Client: How does an antibody grip a site where greasy strand residues lie beside a loop and a helix crowded with both kinds of charge? The target is a BrnT family toxin from Pseudomonadota.

Target sequence: MRVHFDPAKNERNVRNRGLSFELAAEFDFETALVYVDERRDYGETRYVALGLLDGRLHVLCFTEASDGIRVISFRKANSREVSRYAKVESSR

Starting Fv: VH: QVQLVESGGGVVRPGRSLRLSCAASGFTFSDYAMNWVRQAPGKGLEWVAYISHDGSMKYYRDSVKGRFTISRDDSKNTLYLQMNSLRTEDTAVYYCARALPEEEEDYLIILALDVWGLGTTVTVSS VL: DIVMTQSPLSLSVTPGEPASISCRSSQSKLKLPVLFPVDWYLQKPGHSPQLLIYLIVDRASGVPDRFSGSGSGTEYTLKISRVEAEDVGVYYCMQTFEYPWTFGQGTKLEIK

Folding the sequences together gives this model.
Amino acid sequence: MRVHFDPAKNERNVRNRGLSFELAAEFDFETALVYVDERRDYGETRYVALGLLDGRLHVLCFTEASDGIRVISFRKANSREVSRYAKVESSR
Amino acid sequence: QVQLVESGGGVVRPGRSLRLSCAASGFTFSDYAMNWVRQAPGKGLEWVAYISHDGSMKYYRDSVKGRFTISRDDSKNTLYLQMNSLRTEDTAVYYCARALPEEEEDYLIILALDVWGLGTTVTVSS
Amino acid sequence: DIVMTQSPLSLSVTPGEPASISCRSSQSKLKLPVLFPVDWYLQKPGHSPQLLIYLIVDRASGVPDRFSGSGSGTEYTLKISRVEAEDVGVYYCMQTFEYPWTFGQGTKLEIK
Repeated sequence: MRVHFDPAKNERNVRNRGLSFELAAEFDFETALVYVDERRDYGETRYVALGLLDGRLHVLCFTEASDGIRVISFRKANSREVSRYAKVESSR
Repeated sequence: QVQLVESGGGVVRPGRSLRLSCAASGFTFSDYAMNWVRQAPGKGLEWVAYISHDGSMKYYRDSVKGRFTISRDDSKNTLYLQMNSLRTEDTAVYYCARALPEEEEDYLIILALDVWGLGTTVTVSS
Repeated sequence: DIVMTQSPLSLSVTPGEPASISCRSSQSKLKLPVLFPVDWYLQKPGHSPQLLIYLIVDRASGVPDRFSGSGSGTEYTLKISRVEAEDVGVYYCMQTFEYPWTFGQGTKLEIK
């Protein structure tokens, strides 16, 4: 799976959050909760994934690419998102 | 107190049109996304159409796309389904259903259908 | 389209005993092995459907805690810890991840 992104957006995310979009290649999709961002018509399907990176919950916003994904945003999960994910995990 | 009441069903021949209405009460209609779901006699549930709270997003199942139009009039607290070029396979009870409210800044829009109407029956037969 | 396949299609349960209904999803357009939003509905005889569980695990308002949901892999499960007479009806799962949104074919629950 390849990870695509806008280099300028990645540079800002590294600067502001210390989190490279390249790390989405290590994101645990297998245990992630994924839904569609239905807030507006982006002209494409945008997914939001709640999942683990190095044992810590993150939120990855992305679209499909033919050979992987294109990252739109990437951040650590907030407390509400952690609670939502934990409930799903404990039910497994 | 929260209530959805459908109307406008009936018996029609194939190729004709019907307009379903769903009157909402007991909540702020303009805050909620709305859906139509149908159930053919003796069959399961089938999602038909969705409209966002502000009307900016509309989605349809493929079998009705181009024939059905979902719309809303927030000043009348009413959801509509305009059904054109009706076919026998459109025969069903049609339910109006409300999606759960959006209360968070998250990307997540909760799409679960928490309030359903009683349904209105559409029969398309020769 | 995502097909949601329910199992069993029918079950008969002694009051007070547990019940379990599963819903297995087919492949989505997203080629990643992910969990996605699945809701559960009950349609009691002669009534409109009512929401039981949403987002895999969350109980709707007024739904007793004997109802619970879970998801693992492509399988989503509704459990009733102790079945009561009022639980009779047809249970449907629904996915709202990918258009068109689809329901499972239904599971009829009866009292023995």

Consultant: It starts with light-chain loops against the strands and the third heavy-chain loop reaching toward the charges. Every structure and binding effect here is computed, not measured. Numbering is sequential along each chain.

Client: What does light-chain Y99R do?

Consultant: It is predicted to strengthen binding, and becomes the running best. Tyrosine only rests against target E38, whereas arginine forms a salt bridge with it, a plausible source of the gain. Heavy-chain Y59 also gains a hydrogen bond to that glutamate's backbone, and light-chain W101 settles against the residue.

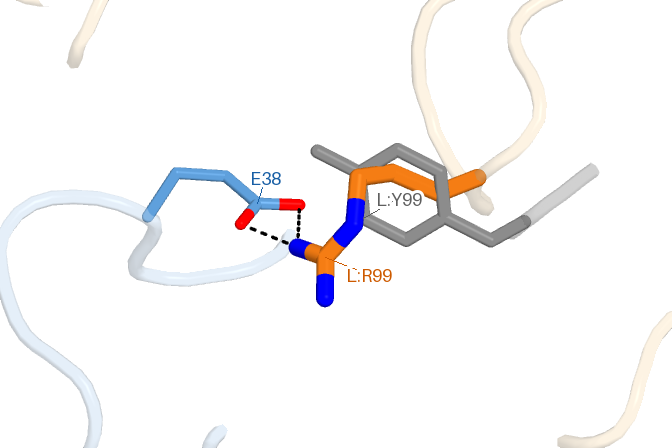
Light-chain Y99R beside target E38, with the old side chain gray, the new one orange and the target blue. Each close-up shows one of several predicted models, with close polar atoms joined by dashes; the text follows the consensus of the predictions, so the two can differ.

Client: And light-chain L55Y/W101H?

Consultant: The modelled interaction gets much weaker, so both are dropped. Y55 keeps target R84 and adds L33, but H101 only grazes target E38, and heavy-chain Y59 loses its hydrogen bonds there. Disruption around E38 may outweigh the added packing, though neither change is isolated.

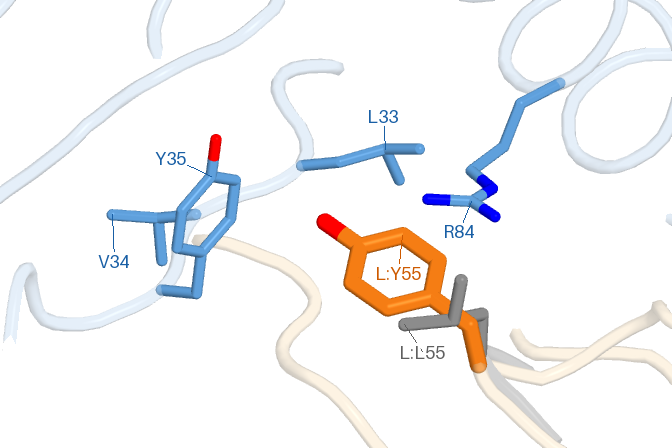
Light-chain L55Y with target L33, V34, Y35 and R84.

Client: What about light-chain R99K?

Consultant: Predicted affinity is about the same, and arginine stays. Lysine keeps the salt bridge to target E38, although the heavy-chain Y59 bond to its backbone and the light-chain W101 contact lapse. That suggests the positive charge is what matters.

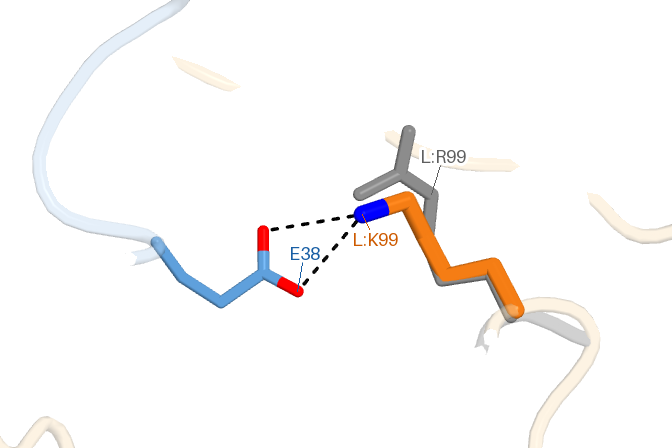
Light-chain R99K beside target E38.

Client: How does heavy-chain I109L fare with light-chain W101L?

Consultant: This variant is expected to be a weaker binder and is set aside. Heavy-chain L109 holds target E38 but lets go of R39, while light-chain L101 lacks tryptophan's contact with E38. Either loss of packing could be responsible.

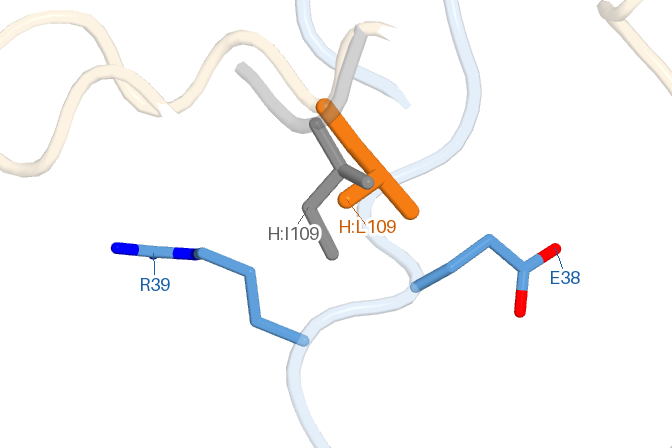
Heavy-chain I109L with target E38 and R39.

Client: And light-chain L55I/W101P?

Consultant: The pair is predicted to destabilize the complex greatly and is not kept. I55 still meets target R84, but proline makes no lasting target contact, and heavy-chain Y59 loses its bonds to target E38. Each variant replacing light-chain W101 fares poorly, hinting that the large ring supports this corner, but each also carries a second change.

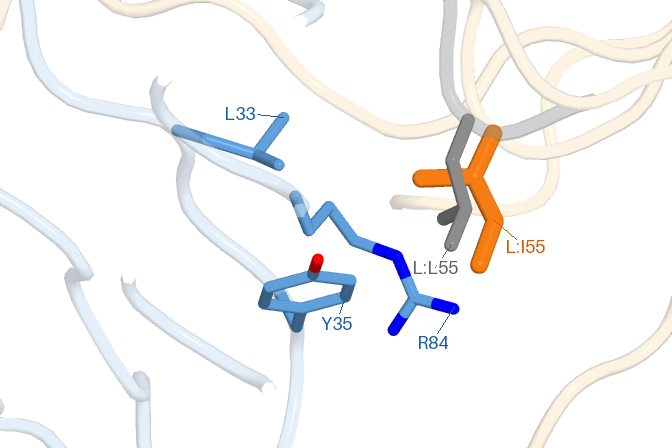
Light-chain L55I with target L33, Y35 and R84.

Client: What comes of heavy-chain E102Y with light-chain L32I?

Consultant: Together they are expected to enhance affinity, and both join the running best. Heavy-chain Y102 brushes target R39, where glutamate had no stable partner. Light-chain I32 keeps target F29 but loses F62, and light-chain P33 leaves target E30. These contacts do not explain the gain.

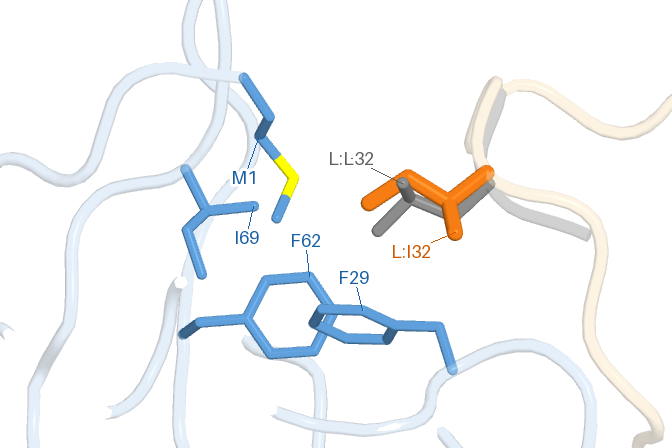
Light-chain L32I with target M1, F29, F62 and I69.

Client: What happens with light-chain R99Y?

Consultant: The reversion is predicted to weaken binding, so arginine remains. The salt bridge to target E38 gives way to simple packing, and nearby contacts from heavy-chain Y59 and light-chain W101 fall away. This supports pairing that glutamate with a cation.

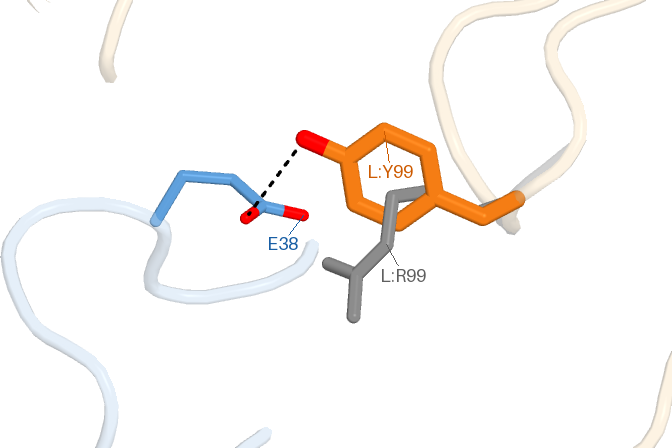
Light-chain R99Y beside target E38.

Client: And light-chain L35S/R99Y?

Consultant: A far weaker binder is expected, and neither change is kept. Y99 hydrogen-bonds to target E38 but cannot form the salt bridge. S35 retains the backbone bonds to target A32 and V34 and adds a hydrogen bond to R92. Since R99Y alone costs less, serine probably adds harm, perhaps by removing hydrophobic bulk.

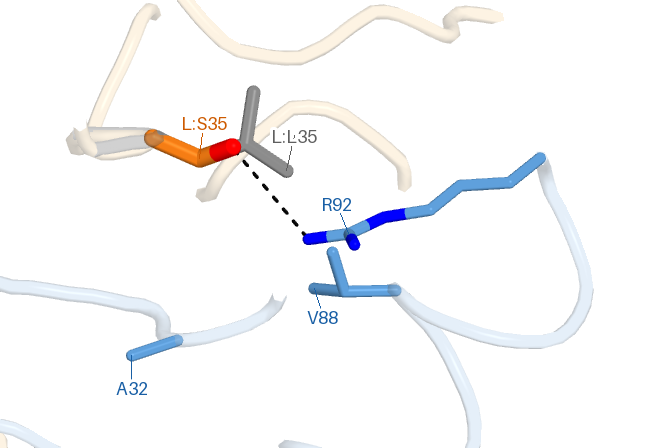
Light-chain L35S with target A32, V88 and R92.

Client: What about heavy-chain P101F with light-chain L35F?

Consultant: The modelled interaction gets stronger, and both are carried forward. Light-chain F35 lies against target L33, V88 and R92, keeping the backbone bond to V34 but not A32. Heavy-chain position 101 has no persistent target contact before or after, yet its loop changes partners: Y102 meets target R84, and E104 takes over target N78 and R80 from heavy-chain D106. The gain could reflect aromatic packing, a loop freed from proline, or both.

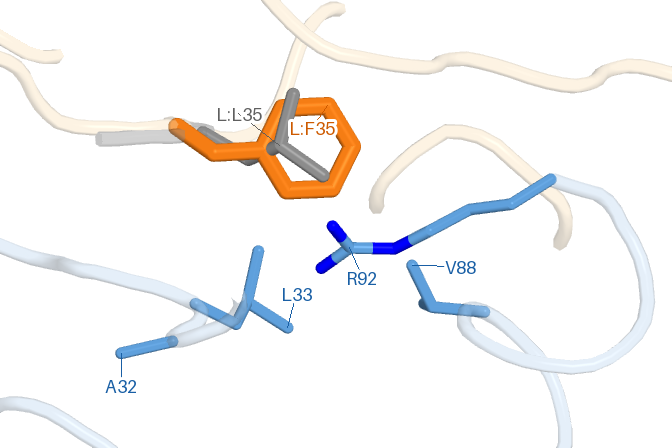
Light-chain L35F with target A32, L33, V88 and R92.

Client: How does heavy-chain I109T fare?

Consultant: It is expected to reduce affinity sharply, so isoleucine stays. In the running best, isoleucine sits against target Y35; threonine instead contacts E38 and bonds to its backbone. Heavy-chain Y102 loses target R84, and heavy-chain E104 loses target N78 and R80. A hydrophobic anchor here seems to position the whole loop, which a new hydrogen bond does not make up for.

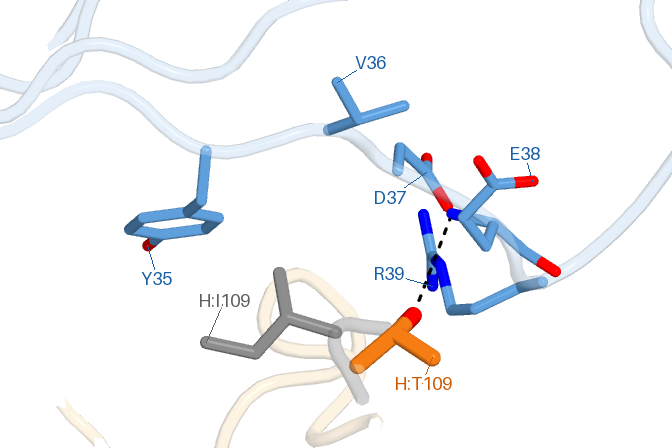
Heavy-chain I109T with target Y35 through R39.

Client: And heavy-chain E104H with light-chain L30Y?

Consultant: That combination is predicted to weaken binding greatly and is dropped. Histidine trades glutamate's salt bridge to target R80 and hydrogen bond to N78 for a hydrogen bond to R75. Light-chain Y30 touches the same target residues as leucine: Y47, F62 and E64. The lost charge pair is the likelier cause, though tyrosine's bulk may contribute.

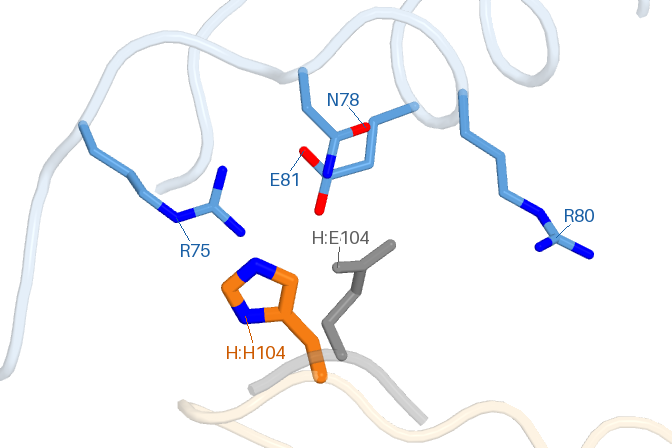
Heavy-chain E104H with target R75, N78, R80 and E81.

Client: What does light-chain I56A/V57T do?

Consultant: Modelled binding hardly moves, and the running best stands. A56 gives up faint contacts with target L33 and V88, while T57 only skims K87, V88 and S91, where valine sat against the first two. This packing appears to contribute little.

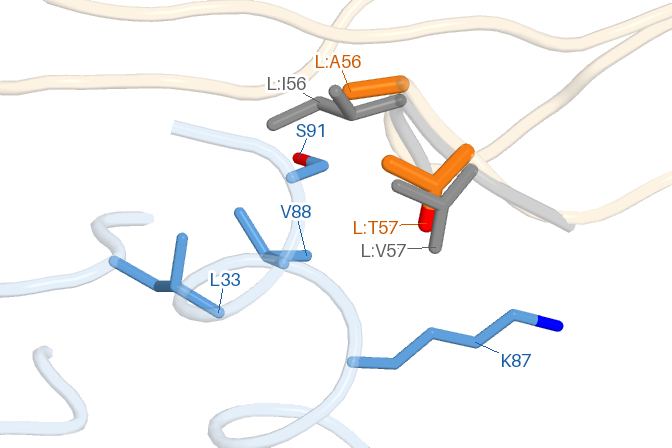
Light-chain I56A/V57T with target L33, K87, V88 and S91.

Client: And light-chain K31Q?

Consultant: No real difference in affinity is expected, so lysine stays. Glutamine loses the hydrogen bond to the target S66 backbone, which seems dispensable. The bond to target E64 survives, as it comes from the binder's backbone.

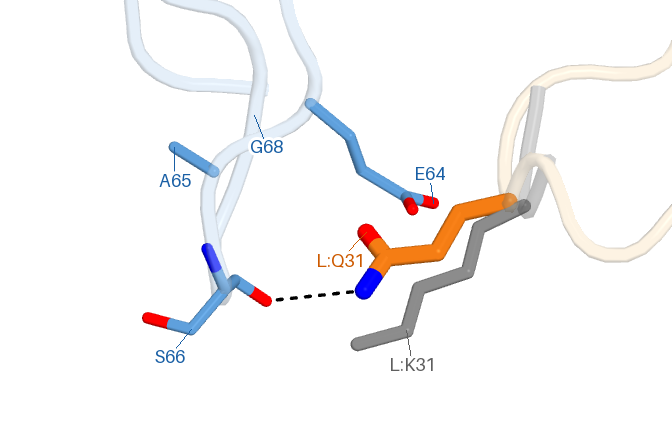
Light-chain K31Q with target E64, A65, S66 and G68.

Client: What about heavy-chain E102Y's reversal, Y102E, with light-chain F36Y?

Consultant: This variant is predicted to destabilize the complex severely and is discarded. Heavy-chain E102 loses tyrosine's contact with target R84, the antibody shifts on the target, and heavy-chain E104 parts from target N78 and R80. Light-chain position 36 merely grazes target L33 and V34 with either ring. Suspicion falls on the glutamate, in an already acidic loop, but the changes are not separated.

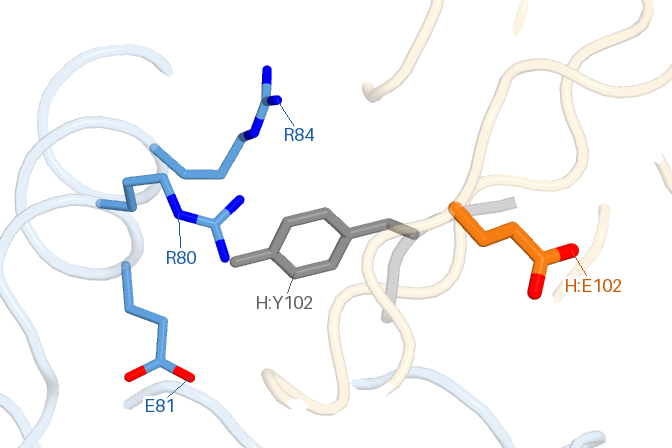
Heavy-chain Y102E with target R80, E81 and R84.

Client: How does heavy-chain E103S fare with light-chain I56N?

Consultant: The modelled interaction gets far weaker, so neither is retained. Heavy-chain position 103 has no stable target partner either way, and light-chain N56 loses only a faint touch on target V88. Those contacts explain little. The effect may be indirect, since heavy-chain Y102 leaves target R84 and heavy-chain E104 leaves target N78.

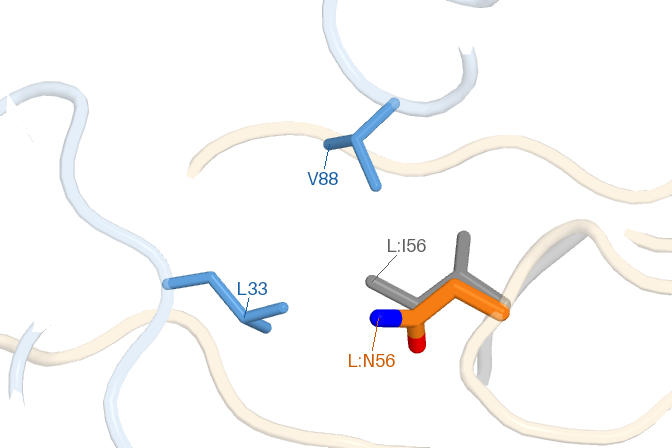
Light-chain I56N with target L33 and V88.

Client: What happens with light-chain I32L?

Consultant: Predicted binding is essentially unchanged, and isoleucine stays. Leucine keeps target F29 and swaps M1 for F62. As the two seem interchangeable here, heavy-chain E102Y probably supplied the earlier gain when paired with light-chain L32I.

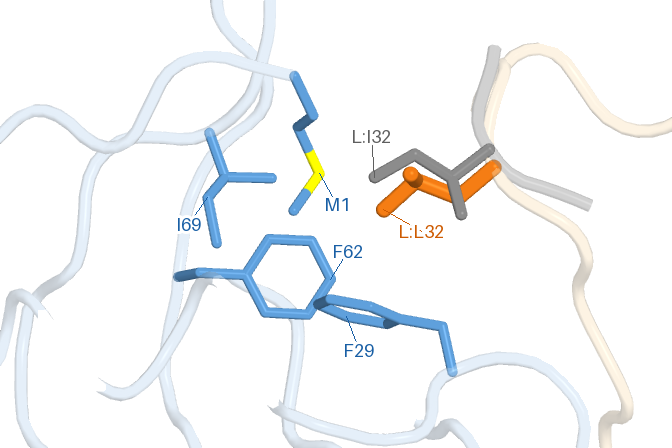
Light-chain I32L with target M1, F29, F62 and I69.

Client: And light-chain L30M?

Consultant: The complex is predicted to be about as stable, so leucine remains. Methionine covers the same target Y47, F62 and E64, although light-chain I32 slips off target M1. Either nonpolar chain appears to suit this patch.

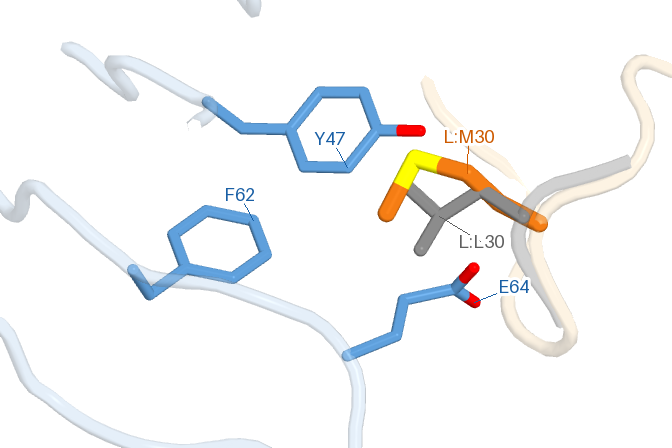
Light-chain L30M with target Y47, F62 and E64.

Client: Which design is best overall?

Consultant: The one carrying heavy-chain P101F/E102Y and light-chain L32I/L35F/Y99R. It is expected to be a much stronger binder than the start, and its interface is modelled with confidence.

Final sequence: VH: QVQLVESGGGVVRPGRSLRLSCAASGFTFSDYAMNWVRQAPGKGLEWVAYISHDGSMKYYRDSVKGRFTISRDDSKNTLYLQMNSLRTEDTAVYYCARALFYEEEDYLIILALDVWGLGTTVTVSS VL: DIVMTQSPLSLSVTPGEPASISCRSSQSKLKIPVFFPVDWYLQKPGHSPQLLIYLIVDRASGVPDRFSGSGSGTEYTLKISRVEAEDVGVYYCMQTFERPWTFGQGTKLEIK

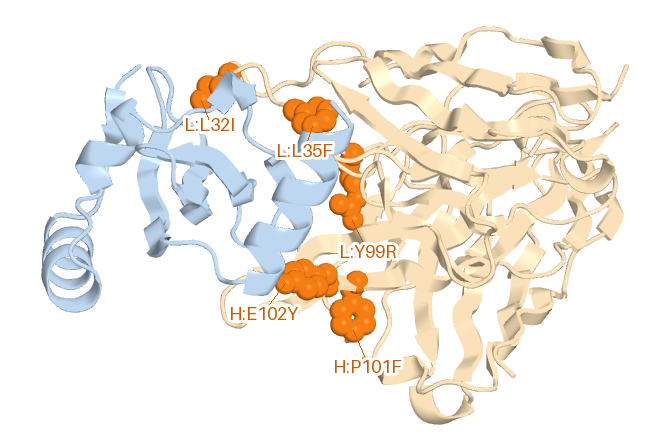
The whole final complex, with the target pale blue, the binder pale orange and side chains that differ from the start as orange spheres.

Client: So what does this target want from a binder?

Consultant: The predictions favor hydrophobic cover on the strands, flanked by matched charges. The clearest evidence, from single changes, is for arginine or lysine at light-chain 99 facing target E38, and nonpolar isoleucine at heavy-chain 109 against target Y35.

Paired changes suggest, less firmly, a large hydrophobe at light-chain 35 near target L33 and V88, tryptophan at light-chain 101, tyrosine at heavy-chain 102 against target R84, and glutamate at heavy-chain 104 opposite target R80. Light-chain 30 and 32 accept similar nonpolar residues against the target's aromatics, and light-chain 31, 56 and 57 tolerate some substitutions.

The predictions argue against giving up the salt bridges to target E38 and R80, or trading hydrophobic anchors for small polar residues, even when a hydrogen bond appears. They also favor care throughout the third heavy-chain loop, where a residue that touches nothing on the target may still hold its neighbors in place.